Q: What are the two sequences?

A: The target is a glycopeptide from Polyporales, possibly one domain of it: MAFMLTAVDADMHTVSFTNNCGYGTPNLVAESGTLLSDGAPLTMNGPLIGAVAFLQTGNCGNDGEDCTTVNITLENGENSFTVNPPYGSSISVKFYNGCDGLGVDCGVSGCSGPQPLGVSSFANCTAPNVDLEITFCD

The starting design is an 82-residue minibinder: MLISQKEVLEILKKFGSLDTPEKMEEFKKELNKQYEKEGKDQIAKDVKMEIDEDGNPVLVVDFVEKNKNDGIIIRIVIKLPN

Predicted starting complex, target first:
Amino acid sequence: MAFMLTAVDADMHTVSFTNNCGYGTPNLVAESGTLLSDGAPLTMNGPLIGAVAFLQTGNCGNDGEDCTTVNITLENGENSFTVNPPYGSSISVKFYNGCDGLGVDCGVSGCSGPQPLGVSSFANCTAPNVDLEITFCD
Amino acid sequence: MLISQKEVLEILKKFGSLDTPEKMEEFKKELNKQYEKEGKDQIAKDVKMEIDEDGNPVLVVDFVEKNKNDGIIIRIVIKLPN
């Protein structure tokens, strides 16, 4: 299925990383499993559907298995992300260039929720050309 | 303004269990009281108990933008022990 791109709107989205942990490498992986970024900002001309972001520490699978993951869909009118356990260190995820500052923050400790089962968080933004900022160890 | 998972969990700890609709409503009111005090632009619209696909109870907290008639913008799902 080709995306129904028209000449009406740019559909551009940037995913940016800030890693304050002093360890690990941010990864952004496409739905297909292709590595899209290992820490550099990624700018997509068109929708980014089903991508996964995580901090690779050597303890994660190639798609972020066993680590905190951010599932990402950035498509004009239907921008969303979900932050999923397990949690090791703090993470924040927020929209930029539209819905500015809307997002979630899992503080220093205690983001696991009631032991042992965990917490997930979803955010939605309908603005066009929205960007995403992911901060590890904020 | 970010929605802090930690803050939601700290308020939840004050309630112990949310085993009735009345307790869920009290939790929602307390959460929104704290959010008003902090000047947040979001309000918890709904707090409900659901069962996930593994049979575990989950607490679902849905947030909307204050003073707007928009849909849910943040959803926090807390898995609870059986």

All structures and binding outcomes here are computed, not measured.

Q: Where does the binder sit?

A: Across two stretches of target strand, G101–C106 and V119–N124, beside a short helix at V108–C111. The binder's opening loop pairs backbone to backbone with the first stretch, its third strand pairs with the second, and its first helix lies alongside. Residues numbered above 82 are always the target's.

Q: In the first helix, Q5 hydrogen-bonds to target Y87, S121 and the D105 backbone, while L12 grazes P114. Is Q5L with L12F a stronger or weaker binder?

A: Neither; it is predicted to be about on par, so the start remains the incumbent. L5 keeps the backbone bond and rests against C106, C111 and S121, perhaps offsetting the lost polar bonds. F12 makes no lasting contact.

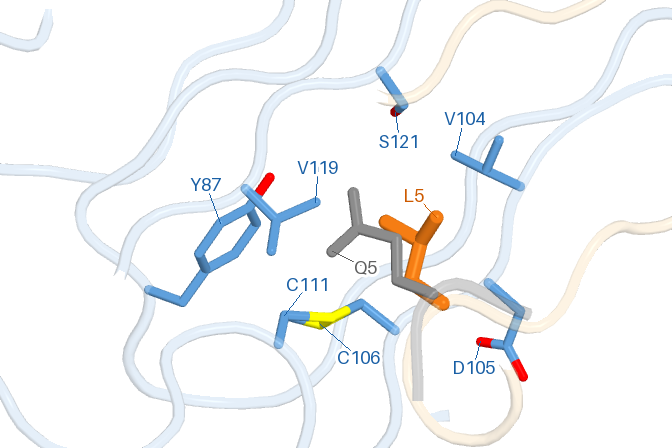
Q5L near target Y87, C106 and S121, with the old side chain gray, the new one orange and target residues blue. The close-ups each come from a single predicted structure, whose polar contacts are dashed; the discussion ignores those that don't recur across predictions.

Q: Helix residue L9 touches target G113 and V119; third-strand V77 pairs with S120. How do L9I and V77T affect the bound state?

A: It is essentially unaltered in the prediction, and neither is kept. I9 still covers V119, and T77 retains a backbone bond that needs no particular side chain.

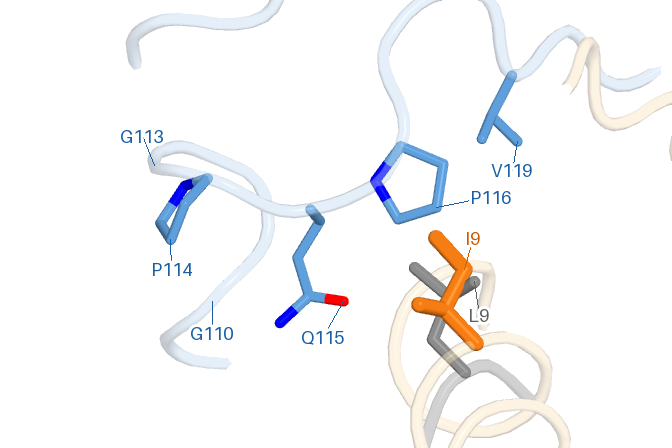
L9I near target G113 and V119.

Q: Third-strand I74 nestles among target L102, G103, V104 and A123. Would I74N, with V77Y at the S120 pairing, be a step backward?

A: Yes, predicted binding worsens sharply, with no reliable placement of the binder. Asparagine may suit that greasy patch poorly, though the bulky tyrosine could also be responsible.

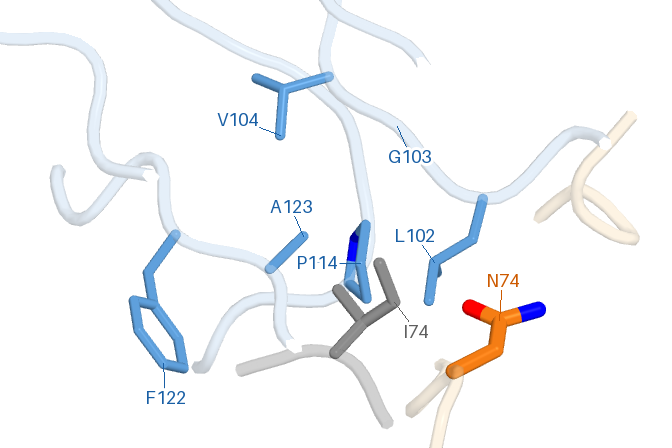
I74N among target L102, V104 and A123.

Q: Loop residue I3 pairs with target G103 and D105; third-strand I73 pairs with N124 and touches L102. Are I3V and I73L together beneficial, detrimental or neutral?

A: Neutral, as modelled, so the incumbent stays. These contacts all survive, as seems reasonable for similar aliphatic side chains.

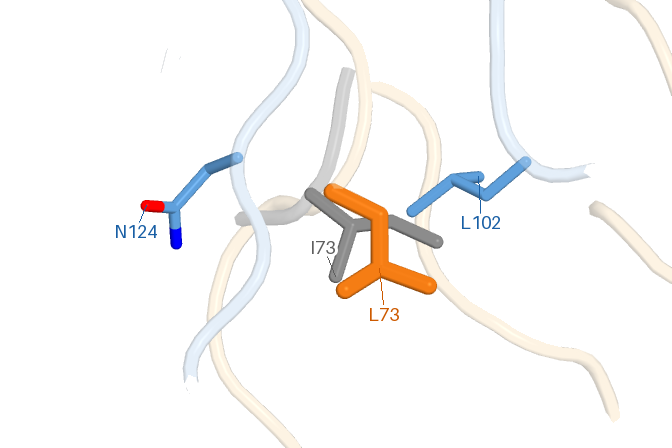
I73L beside target L102 and N124.

Q: Loop residue I72 brushes target N124, and third-strand R75 pairs with and leans on F122. Do I72M and R75P cost us binding?

A: Yes, a large loss is predicted, and the docking becomes uncertain. Proline lacks the backbone NH used in strand pairing, making it the likelier cause, although it is not isolated.

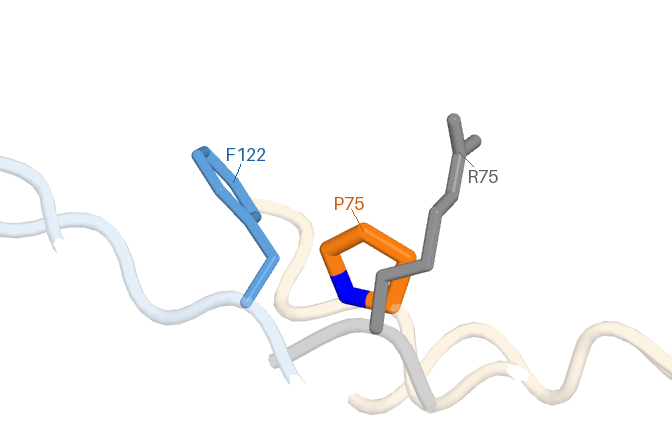
R75P beside target F122, overlaid on the incumbent's pose.

Q: Q5M replaces the glutamine bonded to target Y87 and S121, and I78T replaces a third-strand contact with V119. Tell me if they compromise binding.

A: Yes, severely, by prediction; no dependable pose emerges. Since leucine was tolerated at position 5, suspicion leans toward threonine offering V119 less nonpolar surface.

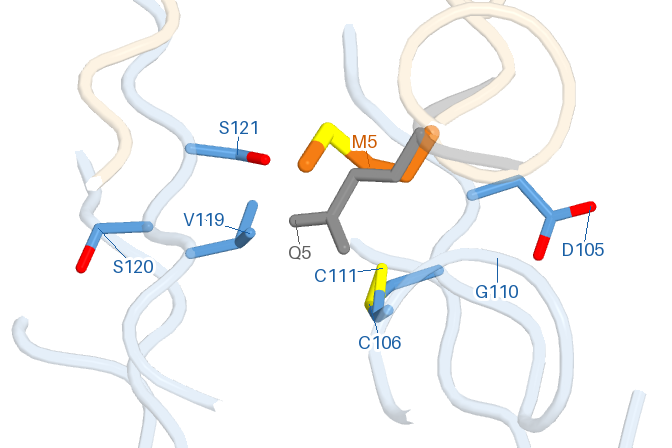
Q5M near target D105, C106 and S121.

Q: R75 lies against target F122, and I78 against V119. Is R75L with I78Y stronger or weaker?

A: Far weaker, the prediction says, with no trustworthy pose. Tyrosine might crowd V119, or leucine might replace arginine's long contact with F122 poorly.

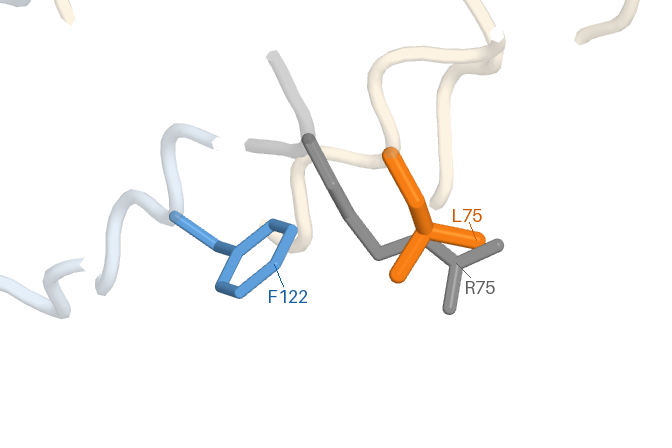
R75L beside target F122, overlaid on the incumbent's pose.

Q: What does L9N alone do to the bound state, given L9's contacts with target G113 and V119?

A: The modelled complex is greatly destabilised and has no well-defined arrangement. With isoleucine tolerated earlier, this position probably needs a hydrophobic side chain against V119.

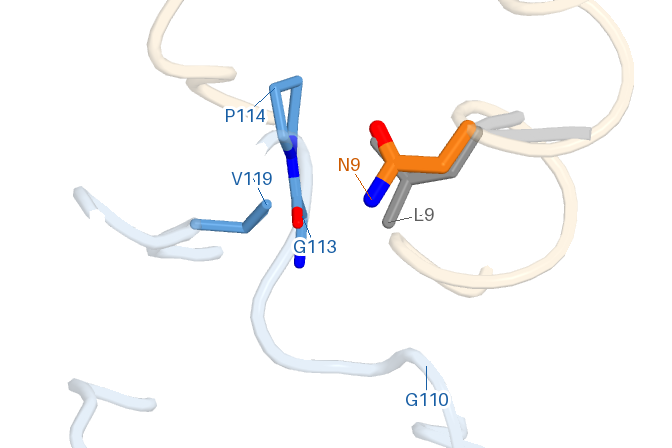
L9N near target G113 and V119, overlaid on the incumbent's pose.

Q: In the opening loop, L2 touches target K94, G103, V104 and D105. Would L2T be a step backward?

A: No, it is a predicted step forward and becomes the incumbent. T2 keeps those neighbours, while binder M1 gains a backbone bond to G101 and Q5 reaches V104. Threonine is smaller, polar and strand-favoring, which may suit pairing beside charged K94 and D105.

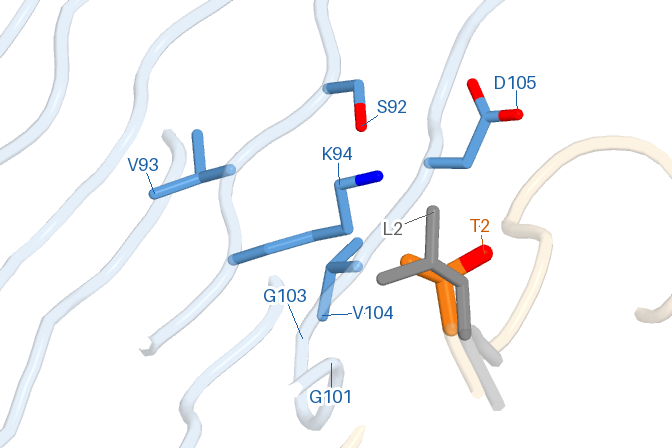
L2T near target K94, G103, V104 and D105.

Q: I3 pairs with target G103 and D105. Which label fits I3M?

A: Detrimental, in the prediction, so it is dropped. M3 keeps the pairing and touches V104, but the new M1–G101 and Q5–V104 contacts vanish, despite gains at target G110 and C111. A branched residue such as isoleucine or valine may hold the backbone better.

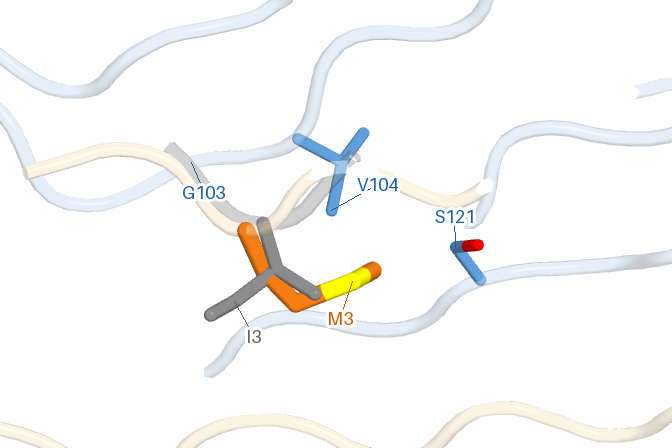
I3M beside target G103 and V104.

Q: Third-strand I76 only skims target V119, S120 and S121. Does I76E cost anything?

A: Yes, predicted binding falls steeply, leaving no credible pose. Such light contacts explain little; burying a charge or disturbing the binder's fold are possibilities.

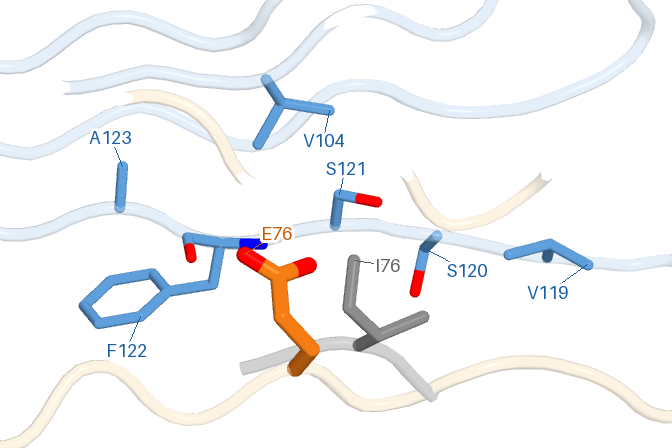
I76E near target V119, S120 and S121, overlaid on the incumbent's pose.

Q: M1 has its backbone bond to target G101, and helix residue K6 has no stable partner. Tell me if M1N with K6D compromises binding.

A: It doesn't; predicted binding strengthens, and both are carried forward. N1 only grazes G101–G103, but D6 hydrogen-bonds to the G107 backbone and touches G110, while T2 bonds to D105. Aspartate plausibly suits the backbone NH groups at the start of the target helix, though neither substitution is isolated.

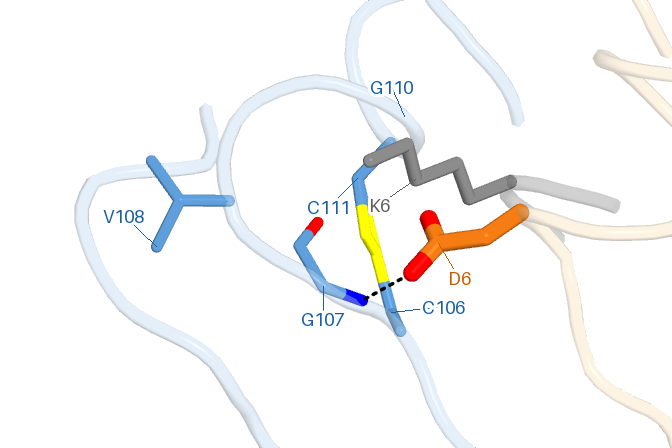
K6D beside target G107, G110 and C111.

Q: V77 pairs with target S120, and I78 rests on V119. Is V77T with I78Q stronger or weaker?

A: It is predicted to be weaker and is set aside. T77 keeps its pairing, while Q78 trades V119 for a hydrogen bond to the G118 backbone. Since V77T was tolerated earlier, the lost hydrophobic contact is the likelier explanation.

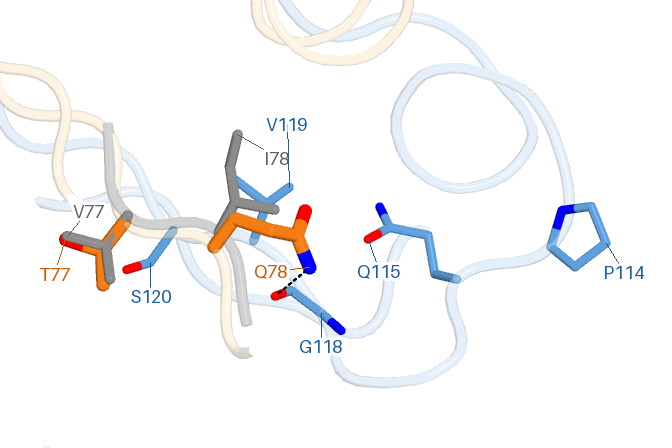
I78Q and V77T near target G118, V119 and S120.

Q: I73 touches target L102 and pairs with N124, and V77 pairs with S120. How do I73V and V77T affect the bound state?

A: The computed complex is stabilised, and both join the incumbent. Those contacts persist, and Q42 in the binder's first strand now reaches L102. Valine may leave it room, but the contacts cannot apportion the credit.

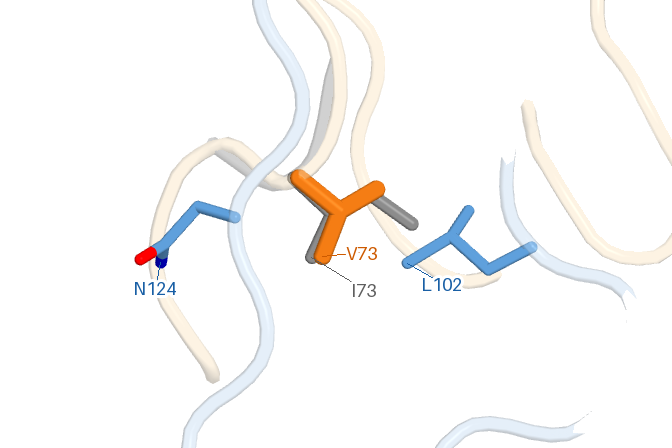
I73V beside target L102 and N124.

Q: In this incumbent, N1 makes the backbone bond to target G101. Would N1F be a step backward?

A: Yes, modelled binding worsens, so N1 stays. F1 loses the bond and only brushes G101–G103; the ring apparently finds no pocket.

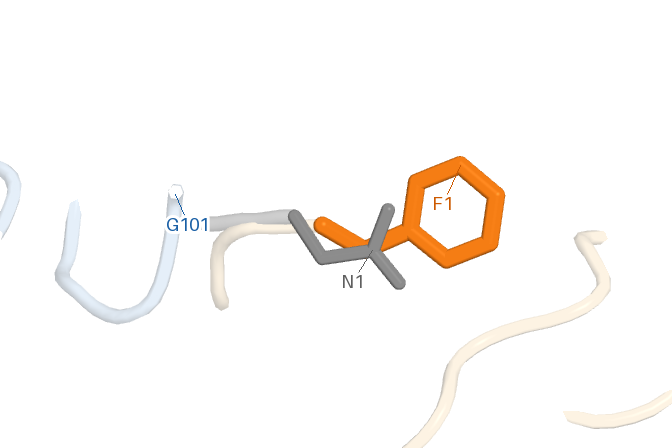
N1F beside target G101.

Q: Second-strand N56 has no persistent target contact. Which label fits N56M?

A: Neutral, by prediction, and it is not adopted. M56 also stays out of steady contact, probably leaving it little to influence.

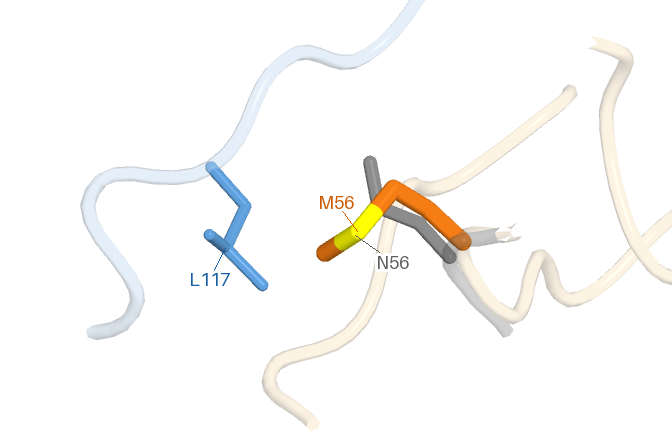
N56M with target L117.

Q: V73 touches target L102 and pairs with N124; K79, further along the strand, touches L117 and pairs with G118. Do V73W and K79W cost us binding?

A: Yes, binding is predicted to drop, so both are rejected. The backbone bonds survive, W73 shifts from L102 to F122 and N124, and W79 adds V119 and S120. However, binder L9 loses V119, suggesting that the bulky rings disturb the existing fit.

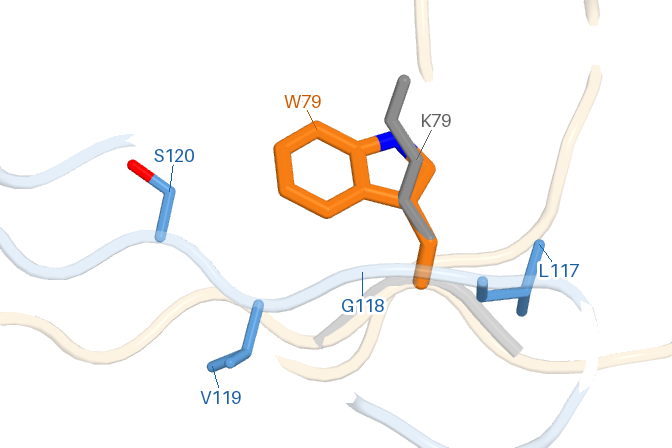
K79W near target L117, G118, V119 and S120.

Q: Which design comes out best?

A: The one carrying M1N, L2T, K6D, I73V and V77T, predicted to bind far better than the start through a confidently modelled interface: NTISQDEVLEILKKFGSLDTPEKMEEFKKELNKQYEKEGKDQIAKDVKMEIDEDGNPVLVVDFVEKNKNDGIVIRITIKLPN

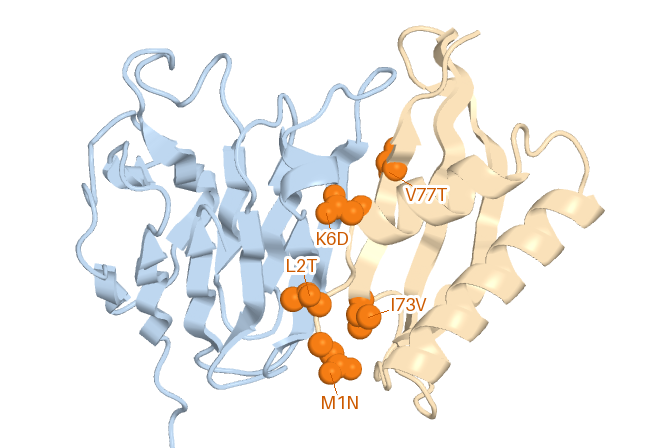
The final complex, with the target pale blue, the binder pale orange and the substituted side chains as orange spheres.

Q: What does this target want from a binder?

A: The predictions favor backbone pairing along both stretches: binder positions 1, 3 and 5 with target G101, G103 and D105, and positions 73, 75, 77 and 79 with N124, F122, S120 and G118.

They favor aliphatic side chains at 9 and 78 against V119, at 74 against L102, V104 and A123, and at 76 near S121. Threonine suits position 2, a branched residue suits 3, and arginine is best left at 75. The leading design also has asparagine at 1, aspartate at 6 against the target helix, and compact V73 and T77, all gained in paired substitutions.

They disfavor polar or charged replacements at 9 and 76, methionine at 3 and phenylalanine at 1. With less certainty, because these came in pairs, they also disfavor polar residues at 74 and 78, proline at 75 and large aromatics along the third strand.